# A minibinder against the PilZ domain-containing protein from Sphingomonas

Target sequence: MSVRFQEPRLATELPAAMILDEGAPIEAALVNFSRHGFRLHVEGRYQAGETFRLEVAGWPRLVGRVIWSDKGRIGCLFDEPPSGKVFTAMCASATGFDRAAF

Starting binder sequence: SRKKTKKLIKKLLKIIKKIAKQEGLPPEKVDKIAEKVEKEMLKIVEVKDPKKWKEKAKKAFEKLAEKFGLEELLEFAYLVATGILDEIAEE

Here is the predicted structure of the unmutated complex.
């Protein structure tokens, strides 16, 4: 046995906004996502369990929950995983965004 | 419907081809990968229980990743395929 997909994620680098409650959008970068979760690069510290709206141009509004926060990075879950149709659109919109090493 | 299933599989193939071309793969290799993915997807959706589709897709795409030496590309393809399979199952 050889190739096994452990936790598939799409590596990306998309501008994003993190919106807490009714606060102003906080500038962030979406750096990967999967069917269930995502990672942001964003300044500040956030408590595990905090929910927020994730905004990416061309995506519907999504709700995330902070799982961990460390040195300008947060690991998050989608509050409700995107449907197949939404997820396919997210993948299509993320194609062609190139990280230098990718 | 069969028409919508084929349309959704075509959508998957377009996304895969776009990424493969952007990664610099030669056109004949891109076409071969797309052909193999299409064949696997058509086989998978013939399975009567849609709850089995994602596991069968995972195994098929892992095998393709091994065959072509393109683990990252075929893992991405599998990820997109899970969305496509969910769309097909909702018809």
């Amino acid at each position: 046995m050889s190739v096994r997909f452990q936790e598939p994620r799409l590596a990306t680098e998309l501008p994003a906004a993190m919106i807490l409650d009714e606060g102003a959008p906080i500038e962030a970068a979406l750096v990967n996502f999967s069917r269930h979760g995502f990672r942001l690069h964003v300044e500040g510290r956030y408590q595990a369990g905090e929910t927020f709206r994730l905004e990416v141009a061309g995506w519907p509004r999504l709700v995330g929950r902070v799982i961990w926060s460390d040195k300008g990075r947060i690991g998050c879950l989608f509050d409700e995983p995107p449907s197949g149709k939404v997820f396919t659109a997210m993948c299509a919109s993320a194609t062609g965004f190139d990280r230098a090493a990718f | 419907s069969r028409k919508k299933t084929k349309k959704l599989i075509k959508k998957l193939l377009k996304i895969i081809k776009k990424i493969a071309k952007q990664e610099g793969l030669p056109p004949e290799k891109v076409d071969k990968i797309a052909e193999k993915v299409e064949k696997e997807m058509l086989k998978i959706v013939e399975v009567k229980d849609p709850k089995k589709w994602k596991e069968k897709a995972k195994k098929a795409f892992e095998k393709l990743a091994e065959k072509f030496g393109l683990e990252e590309l075929l893992e991405f393809a599998y990820l997109v395929a899970t969305g496509i399979l969910d769309e097909i199952a909702e018809e």

All structures and binding effects described here come from computation, not from experiment.

## Contacts at the target's N-terminal loop and helix

The first candidate combines the binder replacements K11R and E62D, and it ranks far lower than the starting design. Originally, K11 in binder helix 1 rests against target T88, while E62 in helix 3 lies along target V3, R4 and F5 and hydrogen-bonds to the F5 backbone. The candidate cannot be placed reliably on the target. Aspartate may be too short to reach that backbone, but its effect cannot be separated from that of arginine. The starting design remains the current lead.

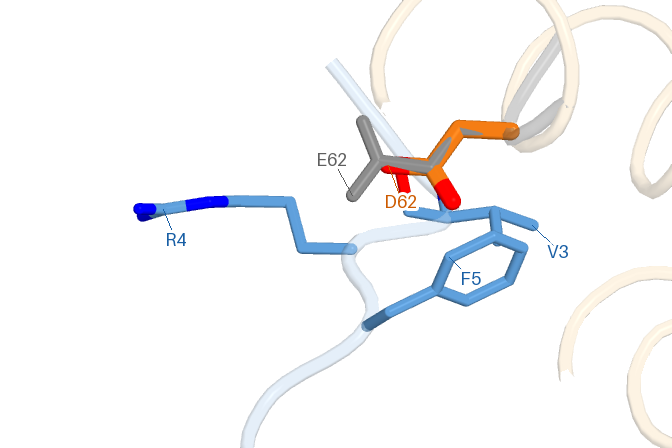
E62D is overlaid on the earlier design's pose, with the old side chain in gray, the new one in orange, and target V3, R4 and F5 in blue. Each close-up shows one of several predicted models, with close polar atoms joined by dashes; a bond that most other predictions lack is treated as absent in the text.

With Q22L in binder helix 1, computed binding goes down. Glutamine only grazes target T95, whereas leucine settles against it. Elsewhere, binder E23 gains a salt bridge to target R99, but binder I15 and K58 lose their packing against target A92 and F5, respectively. The closer local fit apparently does not make up for the wider rearrangement.

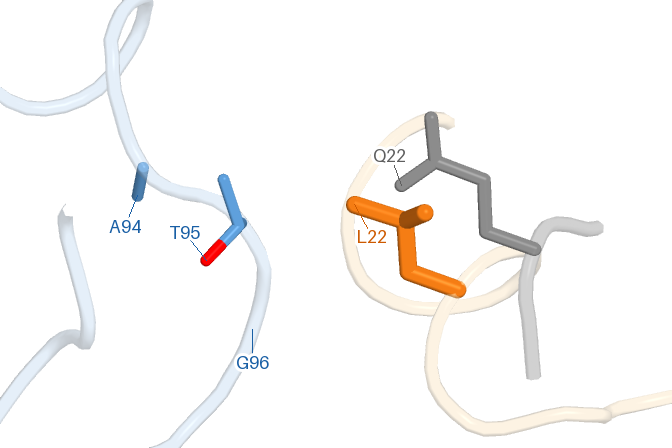
Q22L is shown beside target A94, T95 and G96.

Y78I, in binder helix 4, leaves computed binding about the same. Tyrosine meets target F5 and P8, while isoleucine makes no consistent contact. Binder helix 1 gains contacts with target C91, A92 and G96, which may offset the loss. The replacement is not carried forward.

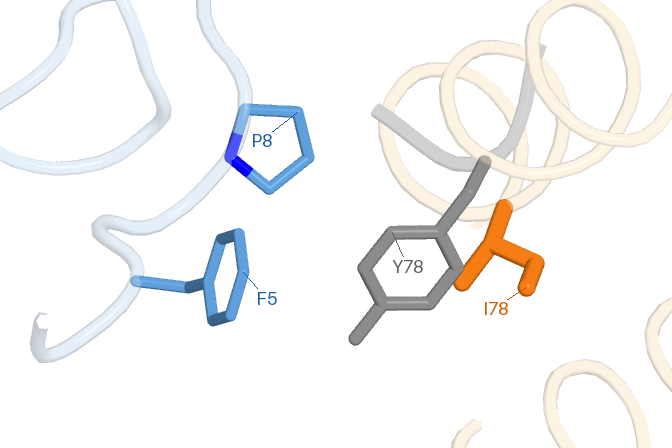
Y78I is shown with target F5 and P8.

The candidate carrying E87D in helix 4 ranks far lower. The original glutamate lies against target G84 and K85 and hydrogen-bonds to target T88, but with aspartate no dependable binding arrangement emerges. Since the charge is unchanged, the result suggests that side-chain reach matters here.

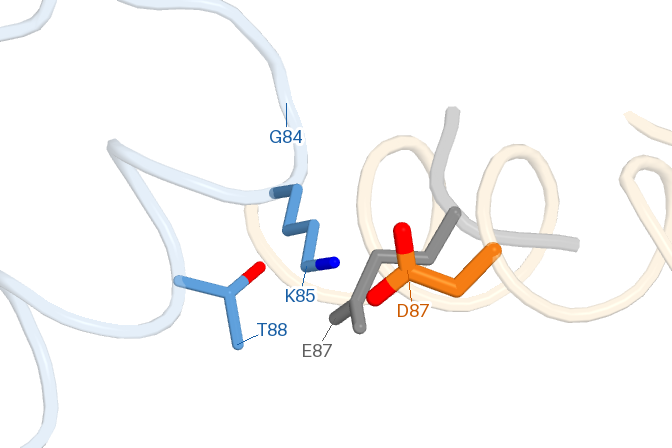
E87D is shown with target G84, K85 and T88.

When Q22K and I84K are introduced together, computed binding goes down sharply. In the current lead, Q22 sits at the edge of target T95, and I84 in helix 4 touches target T88. The candidate's placement is too uncertain to assign new contacts. A charge in place of the nonpolar I84 is a plausible cost, although either lysine could be responsible.

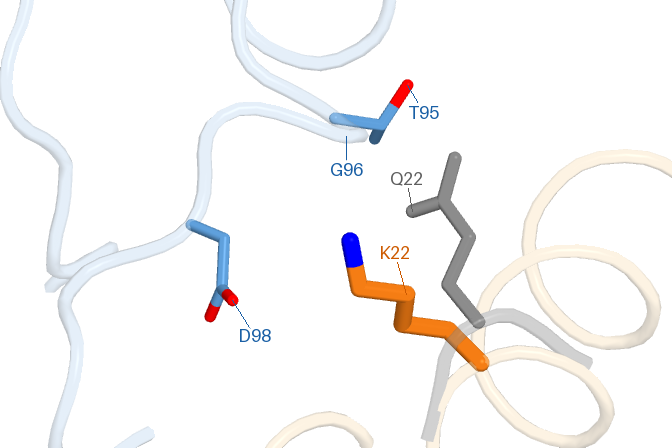
Q22K is overlaid on the earlier design's pose near target T95, G96 and D98.

Pairing E62Q with T82S gives a candidate that ranks far lower. Binder E62 normally engages the target loop from V3 to F5, and T82 in helix 4 hydrogen-bonds to target R35 through both backbone and side chain. The replacements remove a charge and a methyl group while preserving the ability to form hydrogen bonds, yet no reliable complex is predicted. The loss cannot be assigned to either one.

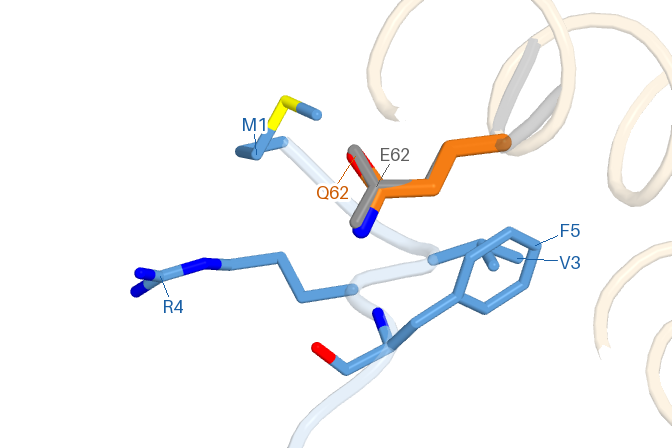
E62Q is overlaid on the earlier design's pose beside target M1, V3, R4 and F5.

Computed binding goes down with K58Y in binder helix 3. Lysine lies against target F5 and hydrogen-bonds to its backbone, whereas the tyrosine candidate has no well-defined position on the target. A rigid ring may be unable to reproduce the combination of a flexible nonpolar stem and a polar tip.

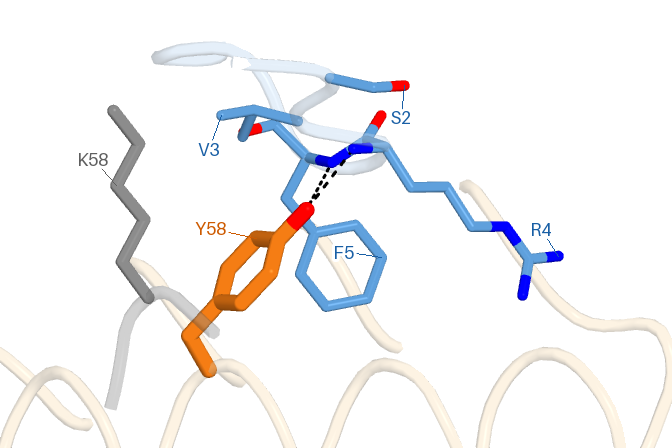
K58Y is shown with target S2, V3, R4 and F5.

The E87L candidate ranks far lower than the current lead. Leucine cannot form the hydrogen bond that glutamate makes to target T88, and the complex is too uncertain to show whether contact with target G84 and K85 survives. Taken with E87D, this suggests that the starting design depends on both length and polarity at this position.

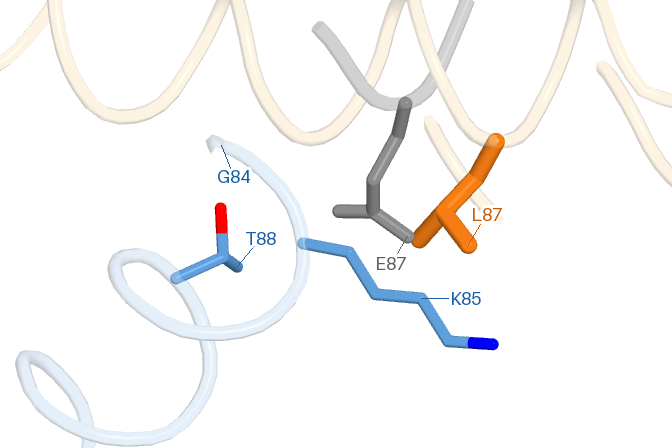
E87L is shown beside target G84, K85 and T88.

With Q22M, computed binding goes down. The light contact between binder Q22 and target T95 gives way to an uncertain placement of the whole binder, so the contacts offer no direct explanation. As leucine also ranks lower, added hydrophobicity appears unhelpful at this edge.

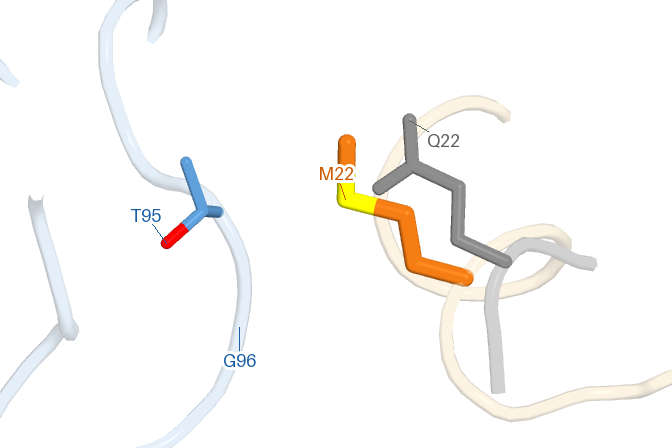
Q22M is shown near target T95 and G96.

## The binding face of helix 4

E71L and E72K are made together in binder helix 4, and computed binding goes up. Position 71 exchanges a contact with target V3 for one with target F5, whose ring suits a nonpolar leucine. Position 72, previously without a stable partner, now meets target F97, plausibly through the hydrocarbon stem of lysine. Binder K18 also gains a hydrogen bond to the target A92 backbone, and binder I19 reaches target A94 and G96. Neither replacement is tested alone, and both are carried forward in what is now the current lead.

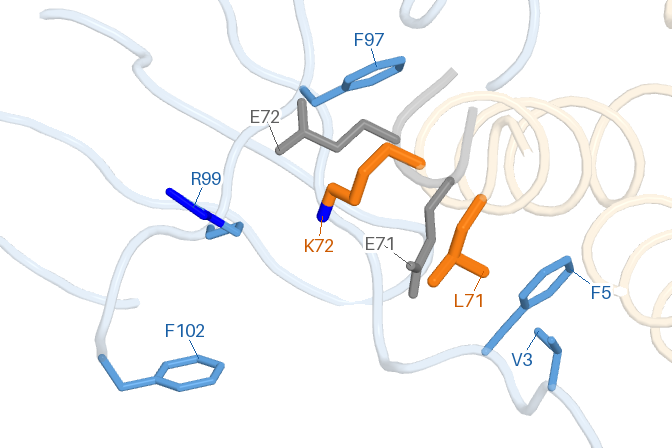
E71L and E72K are shown with target V3, F5, F97, R99 and F102.

Adding E75K and L79F produces a candidate that ranks far lower. Binder position 75 still touches target F5 but loses its hydrogen bond to the target Q6 backbone. Binder L79 nestles among target P8, R9, L10, S34, R35 and F87, whereas phenylalanine keeps only P8 and R35 of these and turns toward Q6 and E7. Binder T82 also loses its backbone hydrogen bond to target R35. The ring may be too bulky for the leucine's site, though the charge reversal could contribute too.

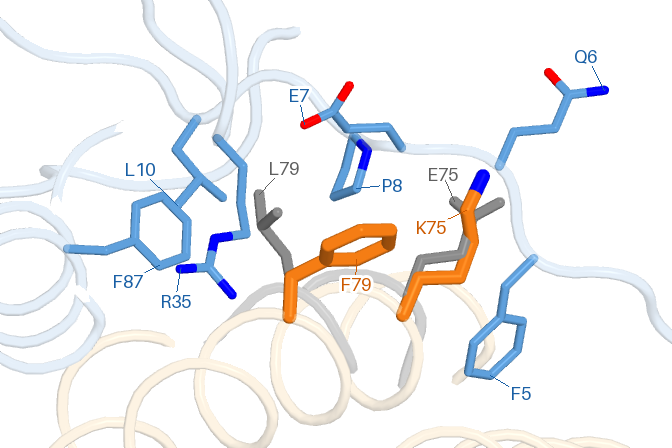
L79F and E75K are shown with target F5, Q6, E7, P8, L10, R35 and F87.

For Y78F combined with E90R, computed binding goes down. The ring at binder position 78 stays against target F5 without its hydroxyl. Binder E90 only brushes target S83 and G84, and arginine finds no lasting partner. These small contact changes do not explain the decline.

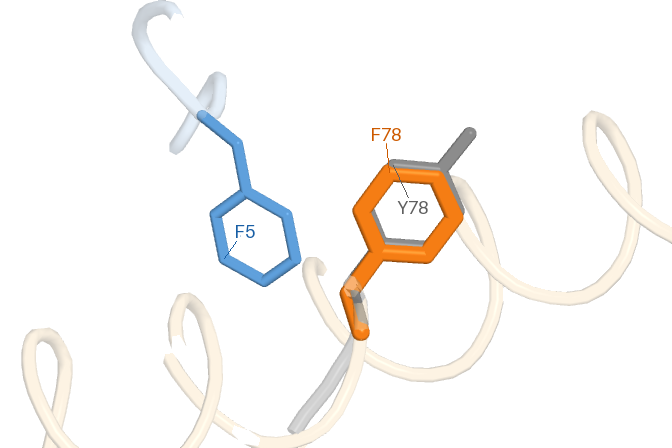
Y78F is shown next to target F5.

## Helices 1 to 3 and the interface rim

A65I, in binder helix 3, ranks far lower than the current lead. Alanine makes only glancing contact with target V3 and F5, while isoleucine presses against both. Across the interface, binder K11, K18 and I19 lose their respective contacts with target T88, A92 and A94. Extra bulk beside the target loop may disturb the seating of helix 1.

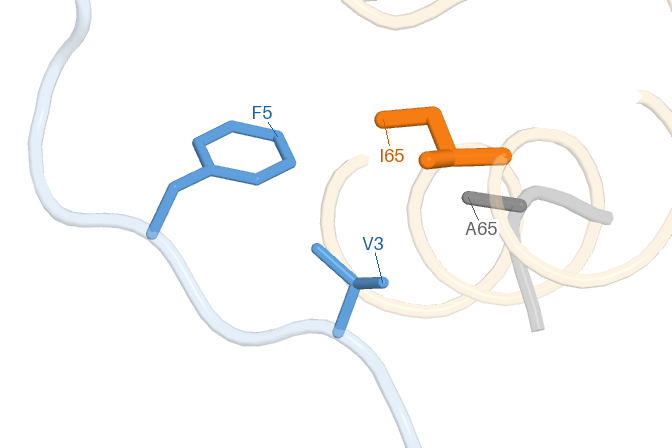
A65I is shown with target V3 and F5.

Computed binding is essentially unchanged by V45A in binder helix 2. Neither valine nor alanine makes sustained contact with the target, consistent with a position outside the interface. The current lead keeps V45.

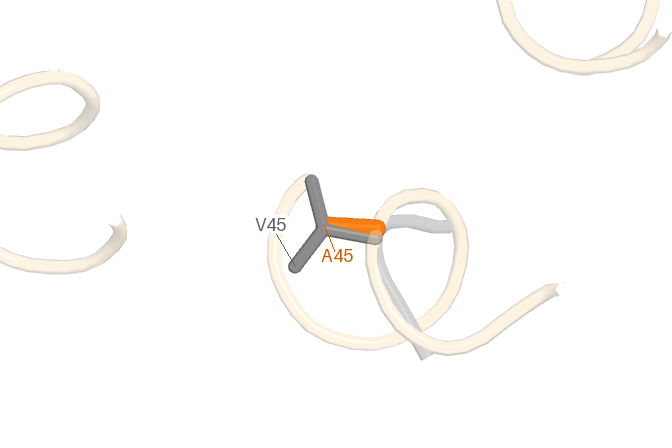
V45A is shown with no target residue close enough to be drawn.

The candidate with I19T and A65L ranks lower. Binder I19 spans target A94, T95, G96 and F97, but the smaller, more polar threonine reaches only T95. Leucine at position 65 contacts target V3 and F5, while binder E66 loses V3 and binder L71 loses F5. Crowding at position 65 would agree with A65I, although the reduced coverage at position 19 may also matter.

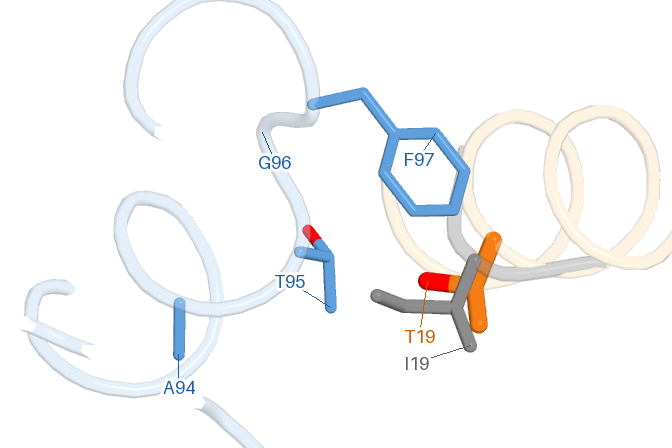
I19T is shown beside target A94, T95, G96 and F97.

E62M ranks about level with the current lead and is not retained. Methionine keeps the contacts with target V3 and F5 but gives up target R4 and the hydrogen bond to the F5 backbone. Binder I15 and L71 pick up target A92 and V3, respectively. In this background the charge and hydrogen bond seem dispensable, perhaps because a long side chain still covers the loop.

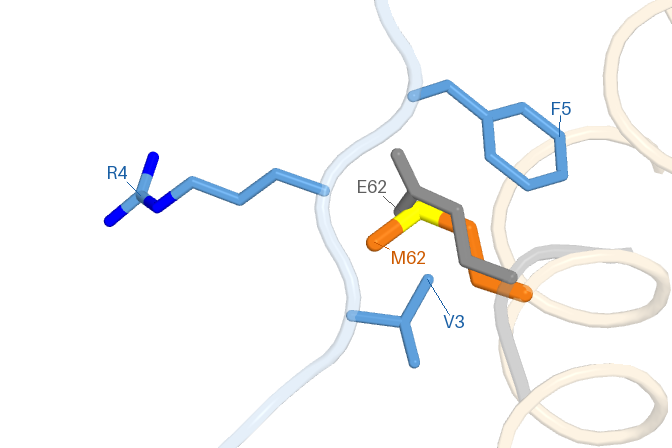
E62M is shown with target V3, R4 and F5.

With K54Y and E87L together, computed binding goes down. Tyrosine in binder helix 3 removes a positive charge near target R35 but makes no persistent contact itself. Leucine touches target G84 as well as K85, which glutamate already meets, while binder I84 loses its contact with target T88. Any relief of repulsion appears to be outweighed. The earlier E87L result casts suspicion on the leucine, though it comes from a different background.

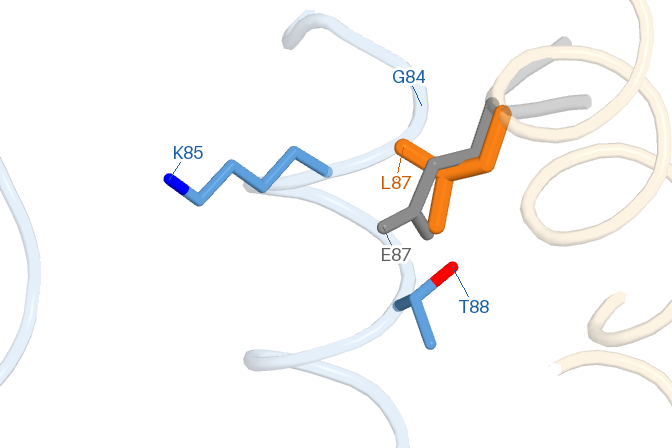
E87L is shown with target G84, K85 and T88.

Combining I15P and E62G sends computed binding far down. Binder I15 touches target C91, a contact that proline loses, and glycine reduces the loop contacts of E62 to a faint touch on target F5. The binder shifts, and its helix 1 loses contacts with target T88, A92 and A94. Both proline and glycine tend to destabilize helices, so the cost may involve the fold as well as the missing side chains.

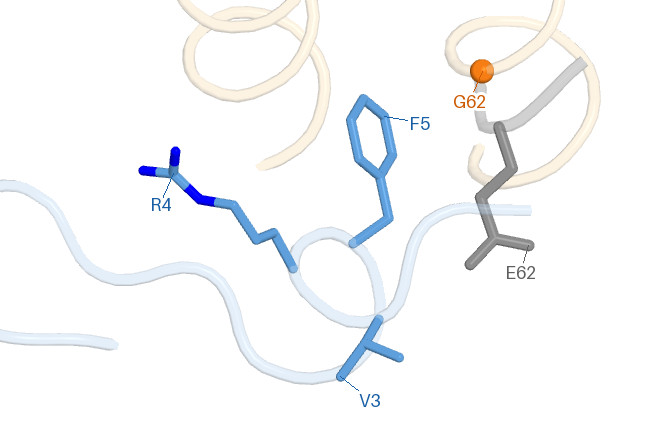
E62G is shown near target V3, R4 and F5.

## The target loop at L10 and A11

The candidate carrying F76Q in binder helix 4 ranks far higher. Phenylalanine lies against target L10 and F97, whereas glutamine keeps L10 and forms a hydrogen bond to the target A11 backbone. Binder I15 regains target A92, while binder K18 loses its hydrogen bond there and binder I19 loses target A94 and G96. The likely advantage is that the amide satisfies an exposed backbone group, which a phenyl ring cannot do, while the rest of the side chain still covers L10. This candidate becomes the current lead.

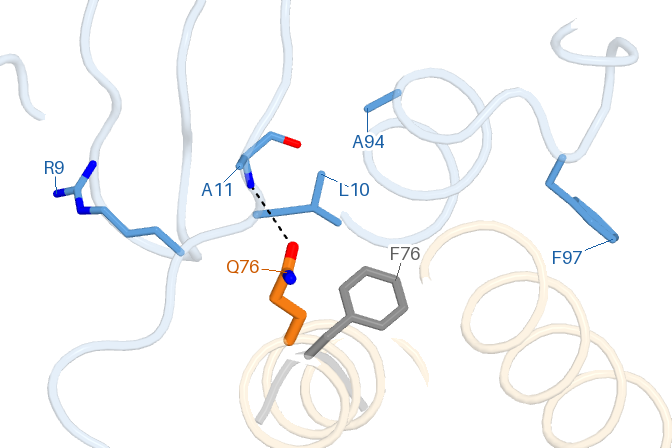
F76Q is shown with target R9, L10, A11, A94 and F97.

## The interface as a whole

The best design overall carries E71L, E72K and F76Q. It ranks far higher than the starting design, and its interface is predicted with confidence.

Final binder sequence: SRKKTKKLIKKLLKIIKKIAKQEGLPPEKVDKIAEKVEKEMLKIVEVKDPKKWKEKAKKAFEKLAEKFGLLKLLEQAYLVATGILDEIAEE

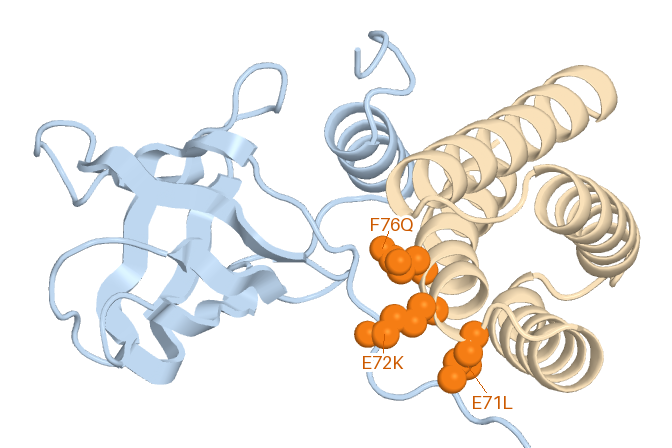
The final complex is shown with the target in pale blue, the binder in pale orange, and the side chains that differ from the start as orange spheres.

The predictions favor a binder that combines fitted nonpolar contacts with hydrogen bonds to the target's loop backbone. Binder helix 4 carries much of the interface. Leucine at 79 fits among target P8, L10 and F87, glutamine at 76 bonds to the target A11 backbone, and glutamate at 75 bonds to that of Q6. Binder T82 and D86 engage target R35 through hydrogen bonds and a salt bridge, while nonpolar I84 and long, polar E87 meet target T88. Binder L71 and K72 are favored as a pair, although K72 has no steady contact in the final complex.

Around target F5, the preferred binder keeps lysine at 58, a long side chain such as glutamate or methionine at 62, and a small alanine at 65. Along the target helix, it keeps isoleucines at 15 and 19 and a glutamine at 22, which in the final design hydrogen-bonds to the target T95 backbone.

The predictions disfavor added bulk at binder position 65, tyrosine at 58, hydrophobic replacements at 22, and shorter or nonpolar side chains at 87. On the less certain evidence of paired replacements, they also argue against an aromatic ring at 79, positive charge at 75 or 84, and proline or glycine within the contacting helices.